Target, ferredoxin from Parafrankia: MPFVITSACIDVKDGACLGGGCPADCIYEGNRKMYINPDECTECGACAVACPVGAAMIDEMVPDEEQDFIKSEELFFSEVLPGRDEPLGEPGGAAEVGKINADSEFVAAYKK

Starting nanobody (VHH, 124 residues): QVQLQESGGGLVQAGESLRLSCAASGGTSNLLLEGWFRQAPGKEREFVASIPIKDGRTYAMDFVKGRFTISRDNSKNTLYLQMNSLKPEDTAVYYCAALETYREGGTYKTTSYWGQGTQVTVSS

Backbone model:
């Protein structure tokens, strides 16, 4: 059950989740939100402990009103994002990839 | 409210061992996991290791694998970090942390708690 970054991160992107050190380096920066790759997440919980706004949580515990973020995390990596020719897939490390200048469709349209 | 108190830090020589303890008190029944973070002077706080309260599976960063072992005594609500083969670069304030999750009104809530830290100094 991977961790998911929810609405509280949108337009905040504090970055403490990166500073805490993800063992899998699976937290990627989009335009409005940080994204956890669900296929790379080891479920260590460090990002959830570190986040000052409580945005990261295990997907089983995502509130009903936030459930769309589970699919949004998946689609960020499995669909072709604006400006790219192929899906991100499992890049194997966020540090080498750098900032992704896009968001999932759901996050891009999200009204806070 | 969960309160965390670290102990066991100190000054040691490189190659020696220390065991850190973190006693948890207060309403601990909703804790999901506990962990250790550390912060060296002039650096950001970094994750060291974590353990879920109930399943015993552990996670640790590569820079401590083989040297540090996280464990928990559930009967005492106490988290441990056994640190072997210490190096000068392990010098830091070590923080115990816990993640609480609970259901309120059909919605899960998460809250993190931090101890005050214990100093570990490793001289060469």
């Amino acid at each position: 059950m991977p961790f998911v970054i929810t609405s509280a991160c949108i337009d905040v992107k504090d970055g403490a989740c990166l500073g805490g050190g993800c063992p899998a380096d699976c937290i990627y920066e989009g335009n409005r939100k940080m994204y956890i790759n669900p296929d790379e997440c080891t479920e260590c919980g460090a990002c959830a402990v570190a986040c000052p706004v409580g945005a990261a949580m295990i997907d089983e515990m995502v509130p009903d009103e936030e459930q769309d973020f589970i699919k949004s995390e998946e689609l960020f990596f499995s669909e072709v994002l604006p400006g790219r020719d192929e899906p991100l897939g499992e890049p194997g490390g966020a540090a080498e990839v750098g900032k992704i200048n896009a968001d999932s469709e759901f996050v891009a349209a999200y009204k806070k | 409210q969960v309160q965390l108190q670290e102990s066991g830090g100190g000054l040691v020589q490189a190659g020696e061992s220390l065991r850190l303890s973190c006693a948890a008190s207060g309403g601990t029944s909703n804790l999901l996991l506990e962990g250790w973070f550390r912060q060296a002077p002039g650096k950001e706080r970094e994750f060291v290791a974590s353990i879920p309260i109930k399943d015993g599976r552990t996670y640790a960063m590569d820079f401590v694998k083989g040297r540090f072992t996280i464990s928990r005594d559930n009967s005492k609500n106490t988290l441990y970090l056994q640190m072997n083969s210490l190096k000068p670069e392990d010098t830091a304030v070590y923080y115990c942390a816990a993640l609480e999750t609970y259901r309120e009104g059909g919605t899960y809530k998460t809250t993190s708690y931090w101890g005050q830290g214990t100093q570990v100094t490793v001289s060469s």

The site on the target comprised two loops, Gly20–Pro23 and Thr42–Gly45, a helix bearing Ala46, Ala48 and Val49, and a stretch running through the Ala56–Met57 strand to Met61 and Pro63. The starting binder met it with CDR2, CDR3 and the framework residues Phe37, Phe47, Met61 and Trp114. Both chains are numbered sequentially, without an antibody numbering scheme. All structures were predicted, and all binding outcomes were computed from them rather than measured. Each variant was made from, and compared with, the best design so far, called the template.

Variant 1 was Tyr59→Gly/Tyr108→Arg/Ser112→Gly. In the binder, Tyr59 had hydrogen-bonded to the backbone of target Thr42 and lain against Thr42, Glu43 and Cys44. Tyr108 had rested on target Met61, and Ser112 had touched target Val49 and hydrogen-bonded to its backbone. On a first assessment, the edits were predicted to hurt binding. The variant could not be placed reliably on the target. Glycine can supply neither side-chain hydrogen bond, but the three edits could not be judged separately.

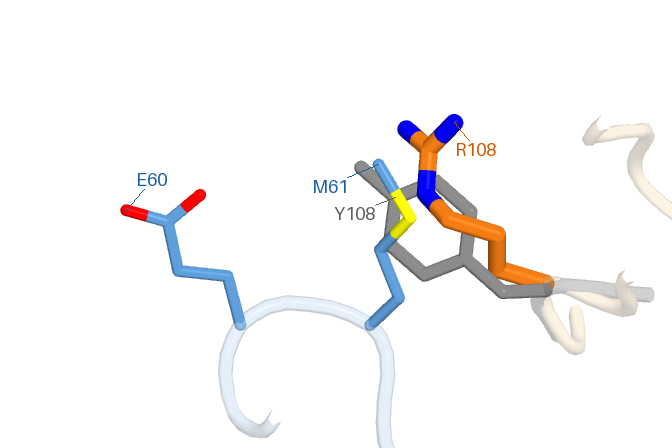
Tyr108→Arg near target Glu60 and Met61, with the variant overlaid on the template pose (old side chain gray, new side chain orange, target residues blue). The close-ups each come from a single predicted structure, whose polar contacts are dashed; the description keeps to bonds found in a majority of the models.

Variant 2, Leu99→Val/Thr107→Ile/Tyr108→Asn, changed CDR3 residues that had contacted target Ala48 and Val49, Pro63, and Met61, respectively. Put simply, the binder was expected to hold the target less tightly. Its position became uncertain. Shortening Leu99 and removing the Tyr108 ring may both have reduced nonpolar contact.

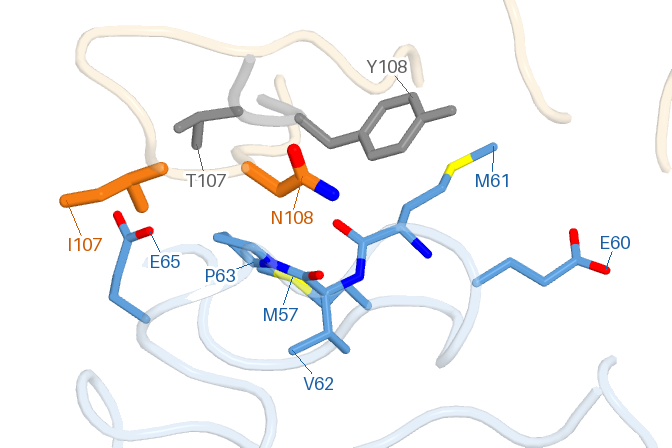
Tyr108→Asn and Thr107→Ile near target Met57, Met61 and Pro63, overlaid on the template pose.

Variant 3, Leu33→Pro, replaced a CDR1 residue that had only grazed target Cys44 and Gly45. With proline in place, the binder underperformed the template in predicted binding. No dependable complex emerged. Such light contacts did not explain the loss, though proline may have distorted the binder's backbone.

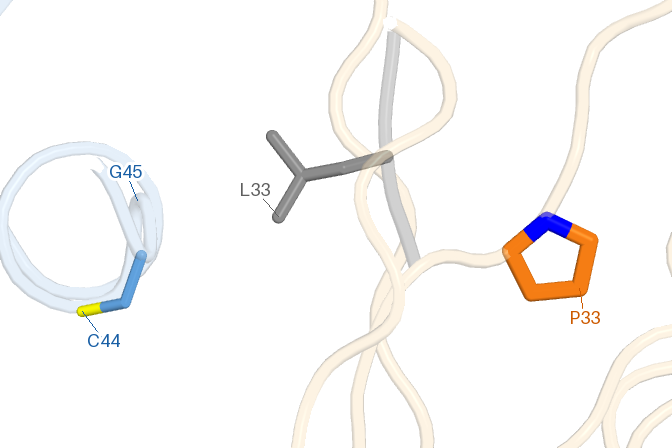
Leu33→Pro beside target Cys44 and Gly45, overlaid on the template pose.

Variant 4, Ser50→Phe, replaced a CDR2 serine that had hydrogen-bonded to the backbone of target Cys44. The model suggested lower affinity than before. It could not settle on a binding geometry, probably because a phenyl ring was too bulky for a position so close to the target's main chain.

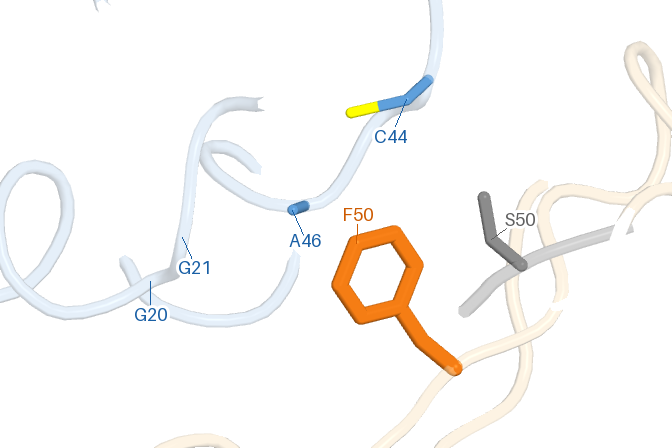
Ser50→Phe with target Gly20, Gly21, Cys44 and Ala46.

Variant 5, Ser112→Arg, changed the CDR3 serine hydrogen-bonded to the backbone of target Val49. Introduced into the template, it produced a loss in predicted binding. The new contacts could not be assigned with confidence. A long, charged side chain was probably ill suited to a spot where a small hydroxyl had fitted against the helix.

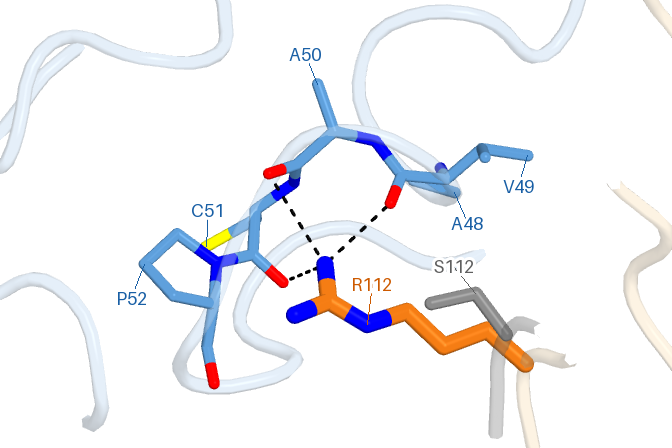
Ser112→Arg with target Ala48, Val49 and Ala50.

Variant 6 combined Leu33→Gln/Tyr108→Arg/Ser112→Ile, at positions that had lightly touched target Cys44 and Gly45, leaned on Met61, and hydrogen-bonded to Val49, respectively. The computed verdict was weaker binding. The complex was again poorly defined. Isoleucine cannot reproduce the serine's hydrogen bond, although either accompanying edit could also have contributed.

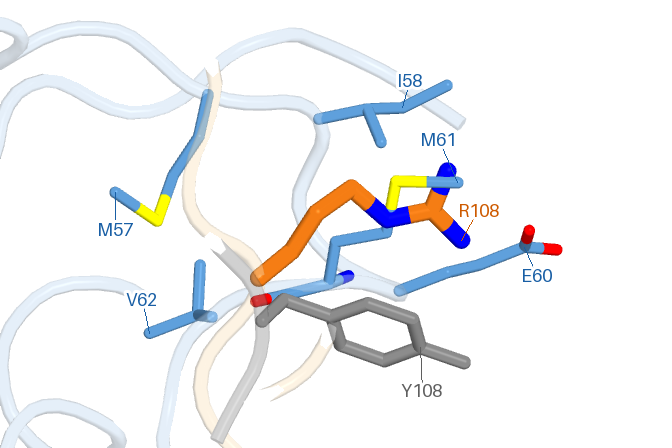
Tyr108→Arg near target Met57, Glu60 and Met61, overlaid on the template pose.

Variant 7, Tyr59→Trp, exchanged the CDR2 ring that had covered target Thr42–Cys44 and hydrogen-bonded to the Thr42 backbone. The edit appeared neutral for predicted binding, and the template was kept. Tryptophan still lay against Thr42 and Cys44 but lost the hydrogen bond and the Glu43 contact. A broad aromatic face may therefore have mattered more here than that particular bond.

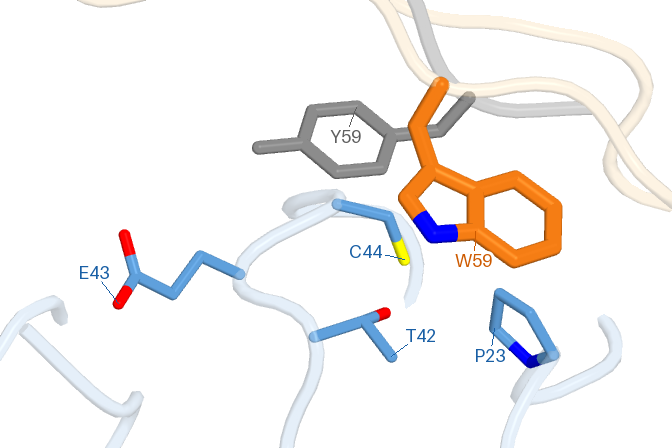
Tyr59→Trp with target Pro23, Thr42, Glu43 and Cys44.

Variant 8, Thr110→Gln, lengthened a CDR3 residue that had only brushed target Gly54 and Met57. In short, the binder was predicted to grip the target more tightly, and this variant became the template. Gln110 hydrogen-bonded to the backbone of target Ala56 and settled against Met57, while the binder's Met61 gained contact with target Cys22. The longer side chain apparently carried an amide to a strand that threonine could hardly reach.

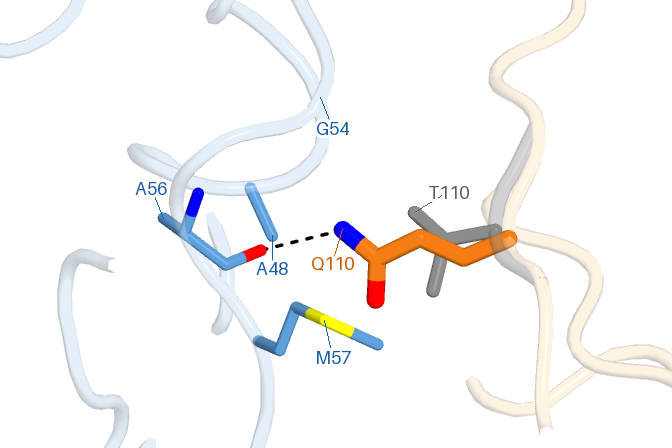
Thr110→Gln with target Ala48, Gly54, Ala56 and Met57.

Variant 9 was Leu33→Phe/Tyr59→Gln/Leu99→Thr. In the new template, Leu33 had rested on target Gly45, Tyr59 on Thr42–Cys44, and Leu99 on Ala48 and Val49. With these edits, the binder fell far below the template in predicted binding. No trustworthy pose was obtained. Replacing both an aromatic ring and a leucine with polar groups plausibly weakened two patches at once, and the added bulk at position 33 may have played a part.

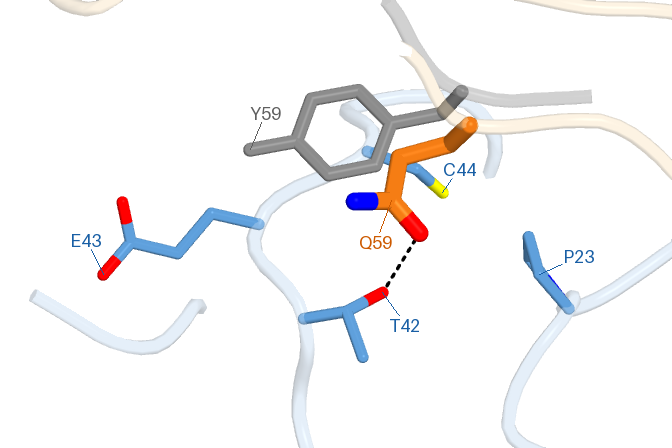
Tyr59→Gln with target Pro23, Thr42, Glu43 and Cys44.

Variant 10, Ser50→Arg/Leu99→Trp/Thr107→Ser, altered the hydrogen-bond partner of target Cys44, the leucine on Ala48 and Val49, and the threonine on Pro63. The model put affinity much lower than before. The binder's placement was unresolved. Arginine and tryptophan are far larger than the residues they replaced, so crowding was a reasonable but unproven explanation.

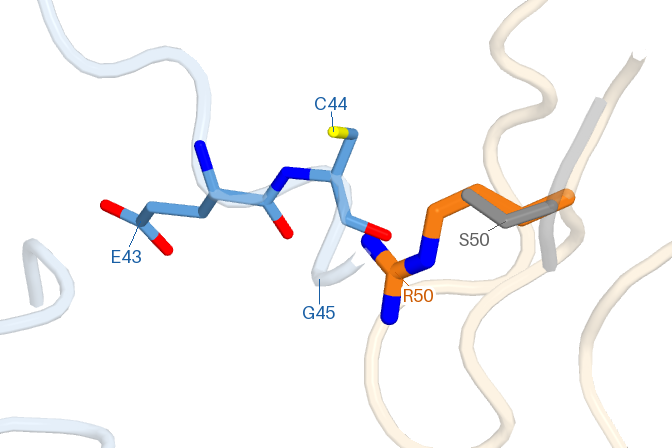
Ser50→Arg near target Glu43, Cys44 and Gly45, overlaid on the template pose.

Variant 11, Pro52→Tyr, changed a CDR2 residue that had made no consistent contact with the target. Added to the template, it produced a gain in predicted binding and was carried forward alongside Gln110. Tyr52 formed a hydrogen bond to the backbone of target Glu43, while binder Leu33 no longer pressed against Gly45. Tyrosine seemed long enough to bridge a gap to the loop, and the new bond evidently outweighed the lost contact.

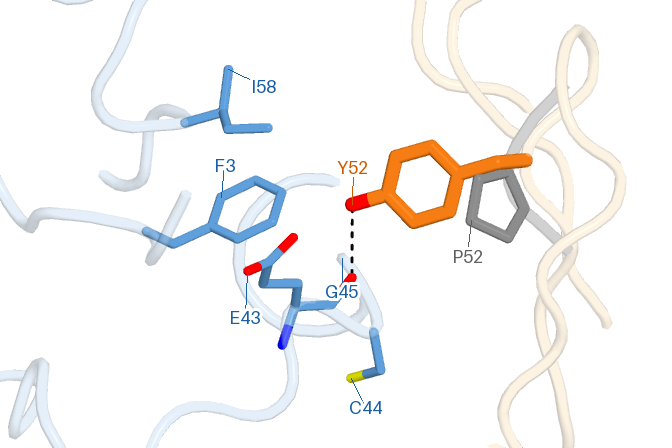
Pro52→Tyr with target Phe3, Glu43, Cys44, Gly45 and Ile58.

Variant 12 was Tyr59→Asp/Tyr108→Ile/Gln110→Ile. Tyr59 had covered target Thr42–Cys44, Tyr108 had touched Met61, and Gln110 had engaged Ala56 and Met57. The prediction was for poorer binding. Asp59 hydrogen-bonded to target Thr42 and touched Cys44, Ile108 contacted Met61 and Pro63, and Ile110 contacted Gly54 and Met57. However, the Ala56 hydrogen bond and the Tyr59 contact with Glu43 were gone, and binder Phe47 lost its packing against target Gly20. The new nonpolar contacts apparently did not compensate.

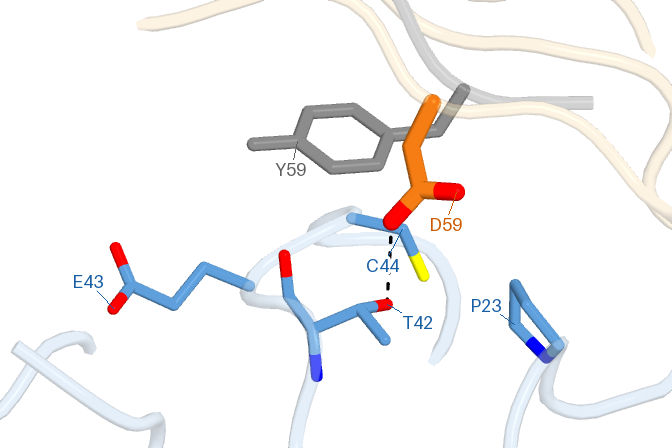
Tyr59→Asp with target Pro23, Thr42, Glu43 and Cys44.

Variant 13, Arg57→Gln/Tyr59→Phe/Ser112→Leu, changed residues that had formed a salt bridge with target Glu43 and hydrogen bonds to the backbones of Thr42 and Val49, respectively. These edits looked severely damaging to predicted binding. No reliable arrangement of the two chains was found. The three polar interactions were disturbed together, so their shares were unknown, but the earlier tolerance of Trp59 suggested that losing the tyrosine hydroxyl was not the sole cause.

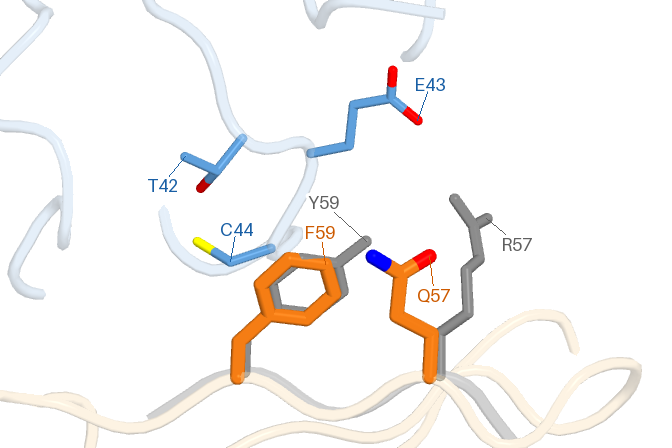
Tyr59→Phe and Arg57→Gln with target Thr42, Glu43 and Cys44.

Variant 14, Thr101→Val, changed a CDR3 residue lying against target Met61. The binder was expected to hold the target about as tightly as before, and the edit was not adopted. Val101 kept the same contact. The two side chains have nearly the same shape, and the threonine hydroxyl apparently added little beside methionine.

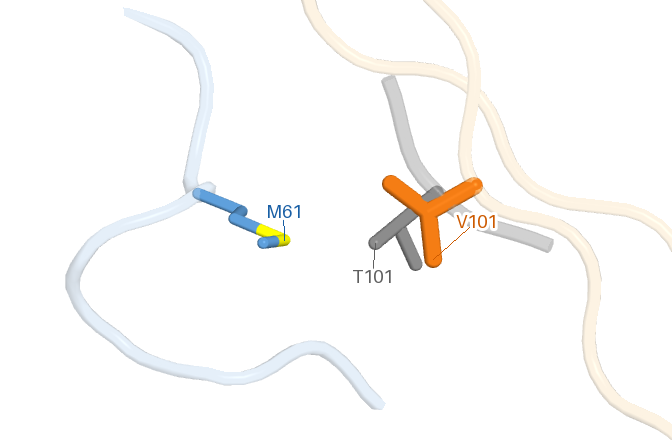
Thr101→Val with target Met61.

Variant 15, Asn30→Ser, replaced a CDR1 residue with no persistent target contact. With serine in place, the binder matched the template in predicted binding, and the template stayed unchanged. Ser30 also remained clear of the target, which probably explained the result. Elsewhere, packing against target Gly20 passed from binder Phe47 to binder Glu46.

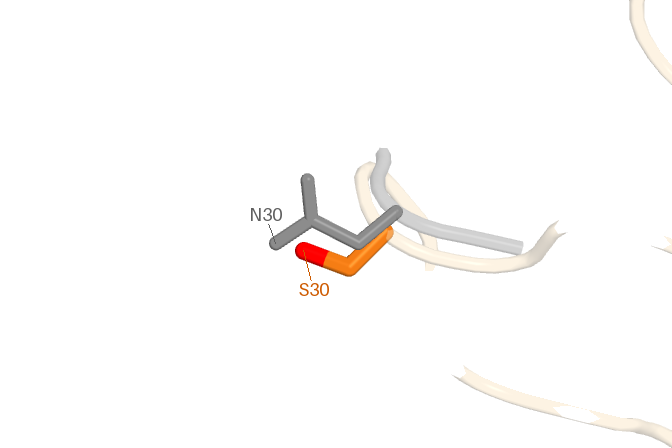
Asn30→Ser, with no target residue close enough to be drawn.

Variant 16 was Ser50→Asp/Tyr59→Trp/Leu99→Arg. Ser50 had hydrogen-bonded to target Cys44, Tyr59 had covered Thr42–Cys44, and Leu99 had contacted Ala48 and Val49. The model suggested a steep fall in affinity. The bound geometry was too uncertain to interpret. Trp59 had been neutral on an earlier template, so suspicion fell on the two new charges, particularly the arginine facing the nonpolar helix.

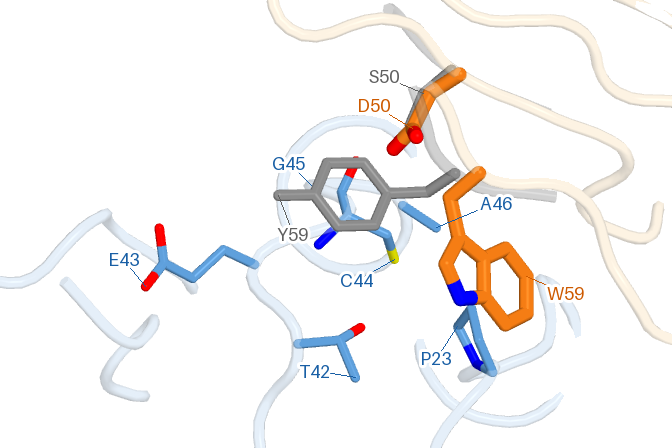
Tyr59→Trp and Ser50→Asp near target Pro23 and Thr42–Ala46, overlaid on the template pose.

Variant 17, Ser50→Asp/Arg57→Lys/Thr101→Val, changed the residues responsible for the hydrogen bond to target Cys44, the salt bridge to Glu43 and a contact with Met61. Introduced together, the edits produced a gain in predicted binding, and all three entered the template. Asp50 only skimmed target Cys44, Gly45 and Ala46, Lys57 had no stable partner, and Val101 remained on Met61. Binder Phe47 also lost contact with Cys44. These contacts did not explain the improvement. Val101 had been neutral alone, which pointed toward the CDR2 edits or the combination. The tolerance of Asp50 here also made Arg99 the likelier problem in variant 16.

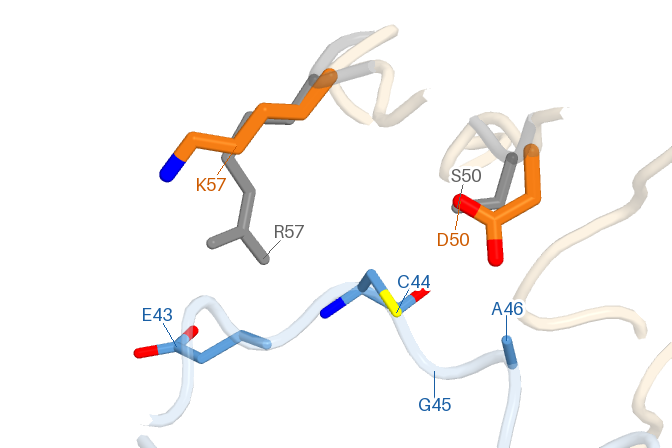
Ser50→Asp and Arg57→Lys with target Glu43, Cys44, Gly45 and Ala46.

Variant 18 was Leu33→Asp/Thr107→Ser/Tyr108→Arg. Leu33 had lain at the margin of target Cys44, Gly45 and Val49, Thr107 no longer had a regular partner, and Tyr108 had rested on Met61. The computed verdict was much weaker binding. The model gave no convincing complex. Placing charges beside nonpolar target residues may have been costly. Arg108 had also appeared in two earlier unfavorable variants, though never alone.

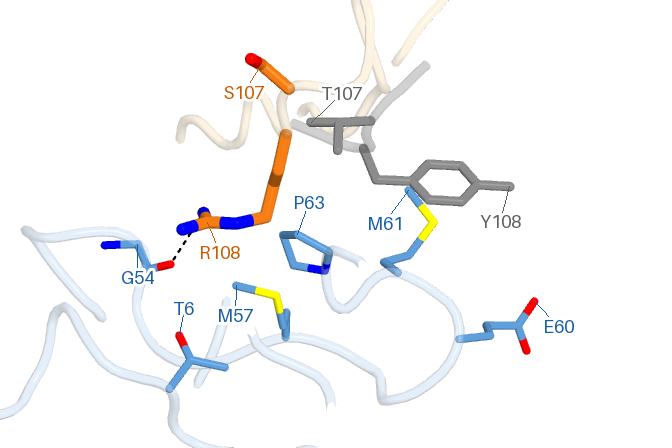
Tyr108→Arg and Thr107→Ser near target Met57, Glu60, Met61 and Pro63, overlaid on the template pose.

Variant 19, Leu99→Asp, replaced the CDR3 leucine seated on target Ala48 and Val49. The edit appeared to hurt predicted binding greatly. Asp99 still touched Val49 but lost Ala48. Binder Leu33 gained contact with target Val49, and Gln110 gained a hydrogen bond to the Ala48 backbone, yet neither offset the loss. Burying a carboxylate against a nonpolar helix face was the likely penalty.

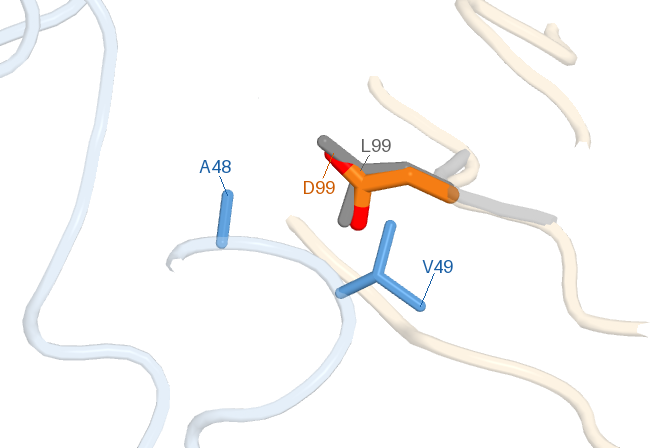
Leu99→Asp with target Ala48 and Val49.

The best design overall was variant 17, carrying Ser50→Asp/Pro52→Tyr/Arg57→Lys/Thr101→Val/Thr110→Gln. It was predicted to bind far better than the starting nanobody, and its interface was modelled with confidence.

Final sequence: QVQLQESGGGLVQAGESLRLSCAASGGTSNLLLEGWFRQAPGKEREFVADIYIKDGKTYAMDFVKGRFTISRDNSKNTLYLQMNSLKPEDTAVYYCAALEVYREGGTYKQTSYWGQGTQVTVSS

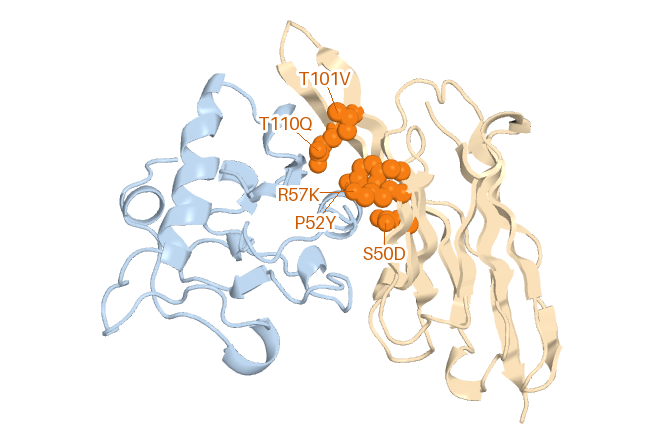
The final complex, with the target in pale blue, the binder in pale orange and side chains that differ from the start as orange spheres.

Taken together, the predictions favored nonpolar cover for the target's Ala46–Val49 helix, supplied by binder Phe37, Phe47, Leu99 and Trp114. Every variant that replaced Leu99 fared worse, although only aspartate was tested alone. Binder Val101 and Tyr108 covered target Met61, with threonine serving about as well as valine at 101. Binder Phe47 and Met61 met the Gly20–Pro23 loop, where Phe47 also made a backbone hydrogen bond to Gly20. These framework contacts were never varied.

Around this core, the predictions favored uncharged polar side chains of the right length to reach the target's backbone: Tyr52 to Glu43, Gln110 to Ala56 and Ser112 to Val49. Tyr52 and Gln110 each improved predicted binding as a single edit, at positions that had made little or no contact. Position 59 appeared to prefer a large aromatic ring, tyrosine or tryptophan, over target Thr42–Cys44. Position 50 accommodated the small serine or aspartate, and neither its hydrogen bond to Cys44 nor the Arg57 salt bridge to Glu43 was needed in the best design. The predictions argued against charge at 99, bulk at 50, arginine at 112 and proline at 33, and, on the weaker evidence of combined edits, against replacing Tyr108.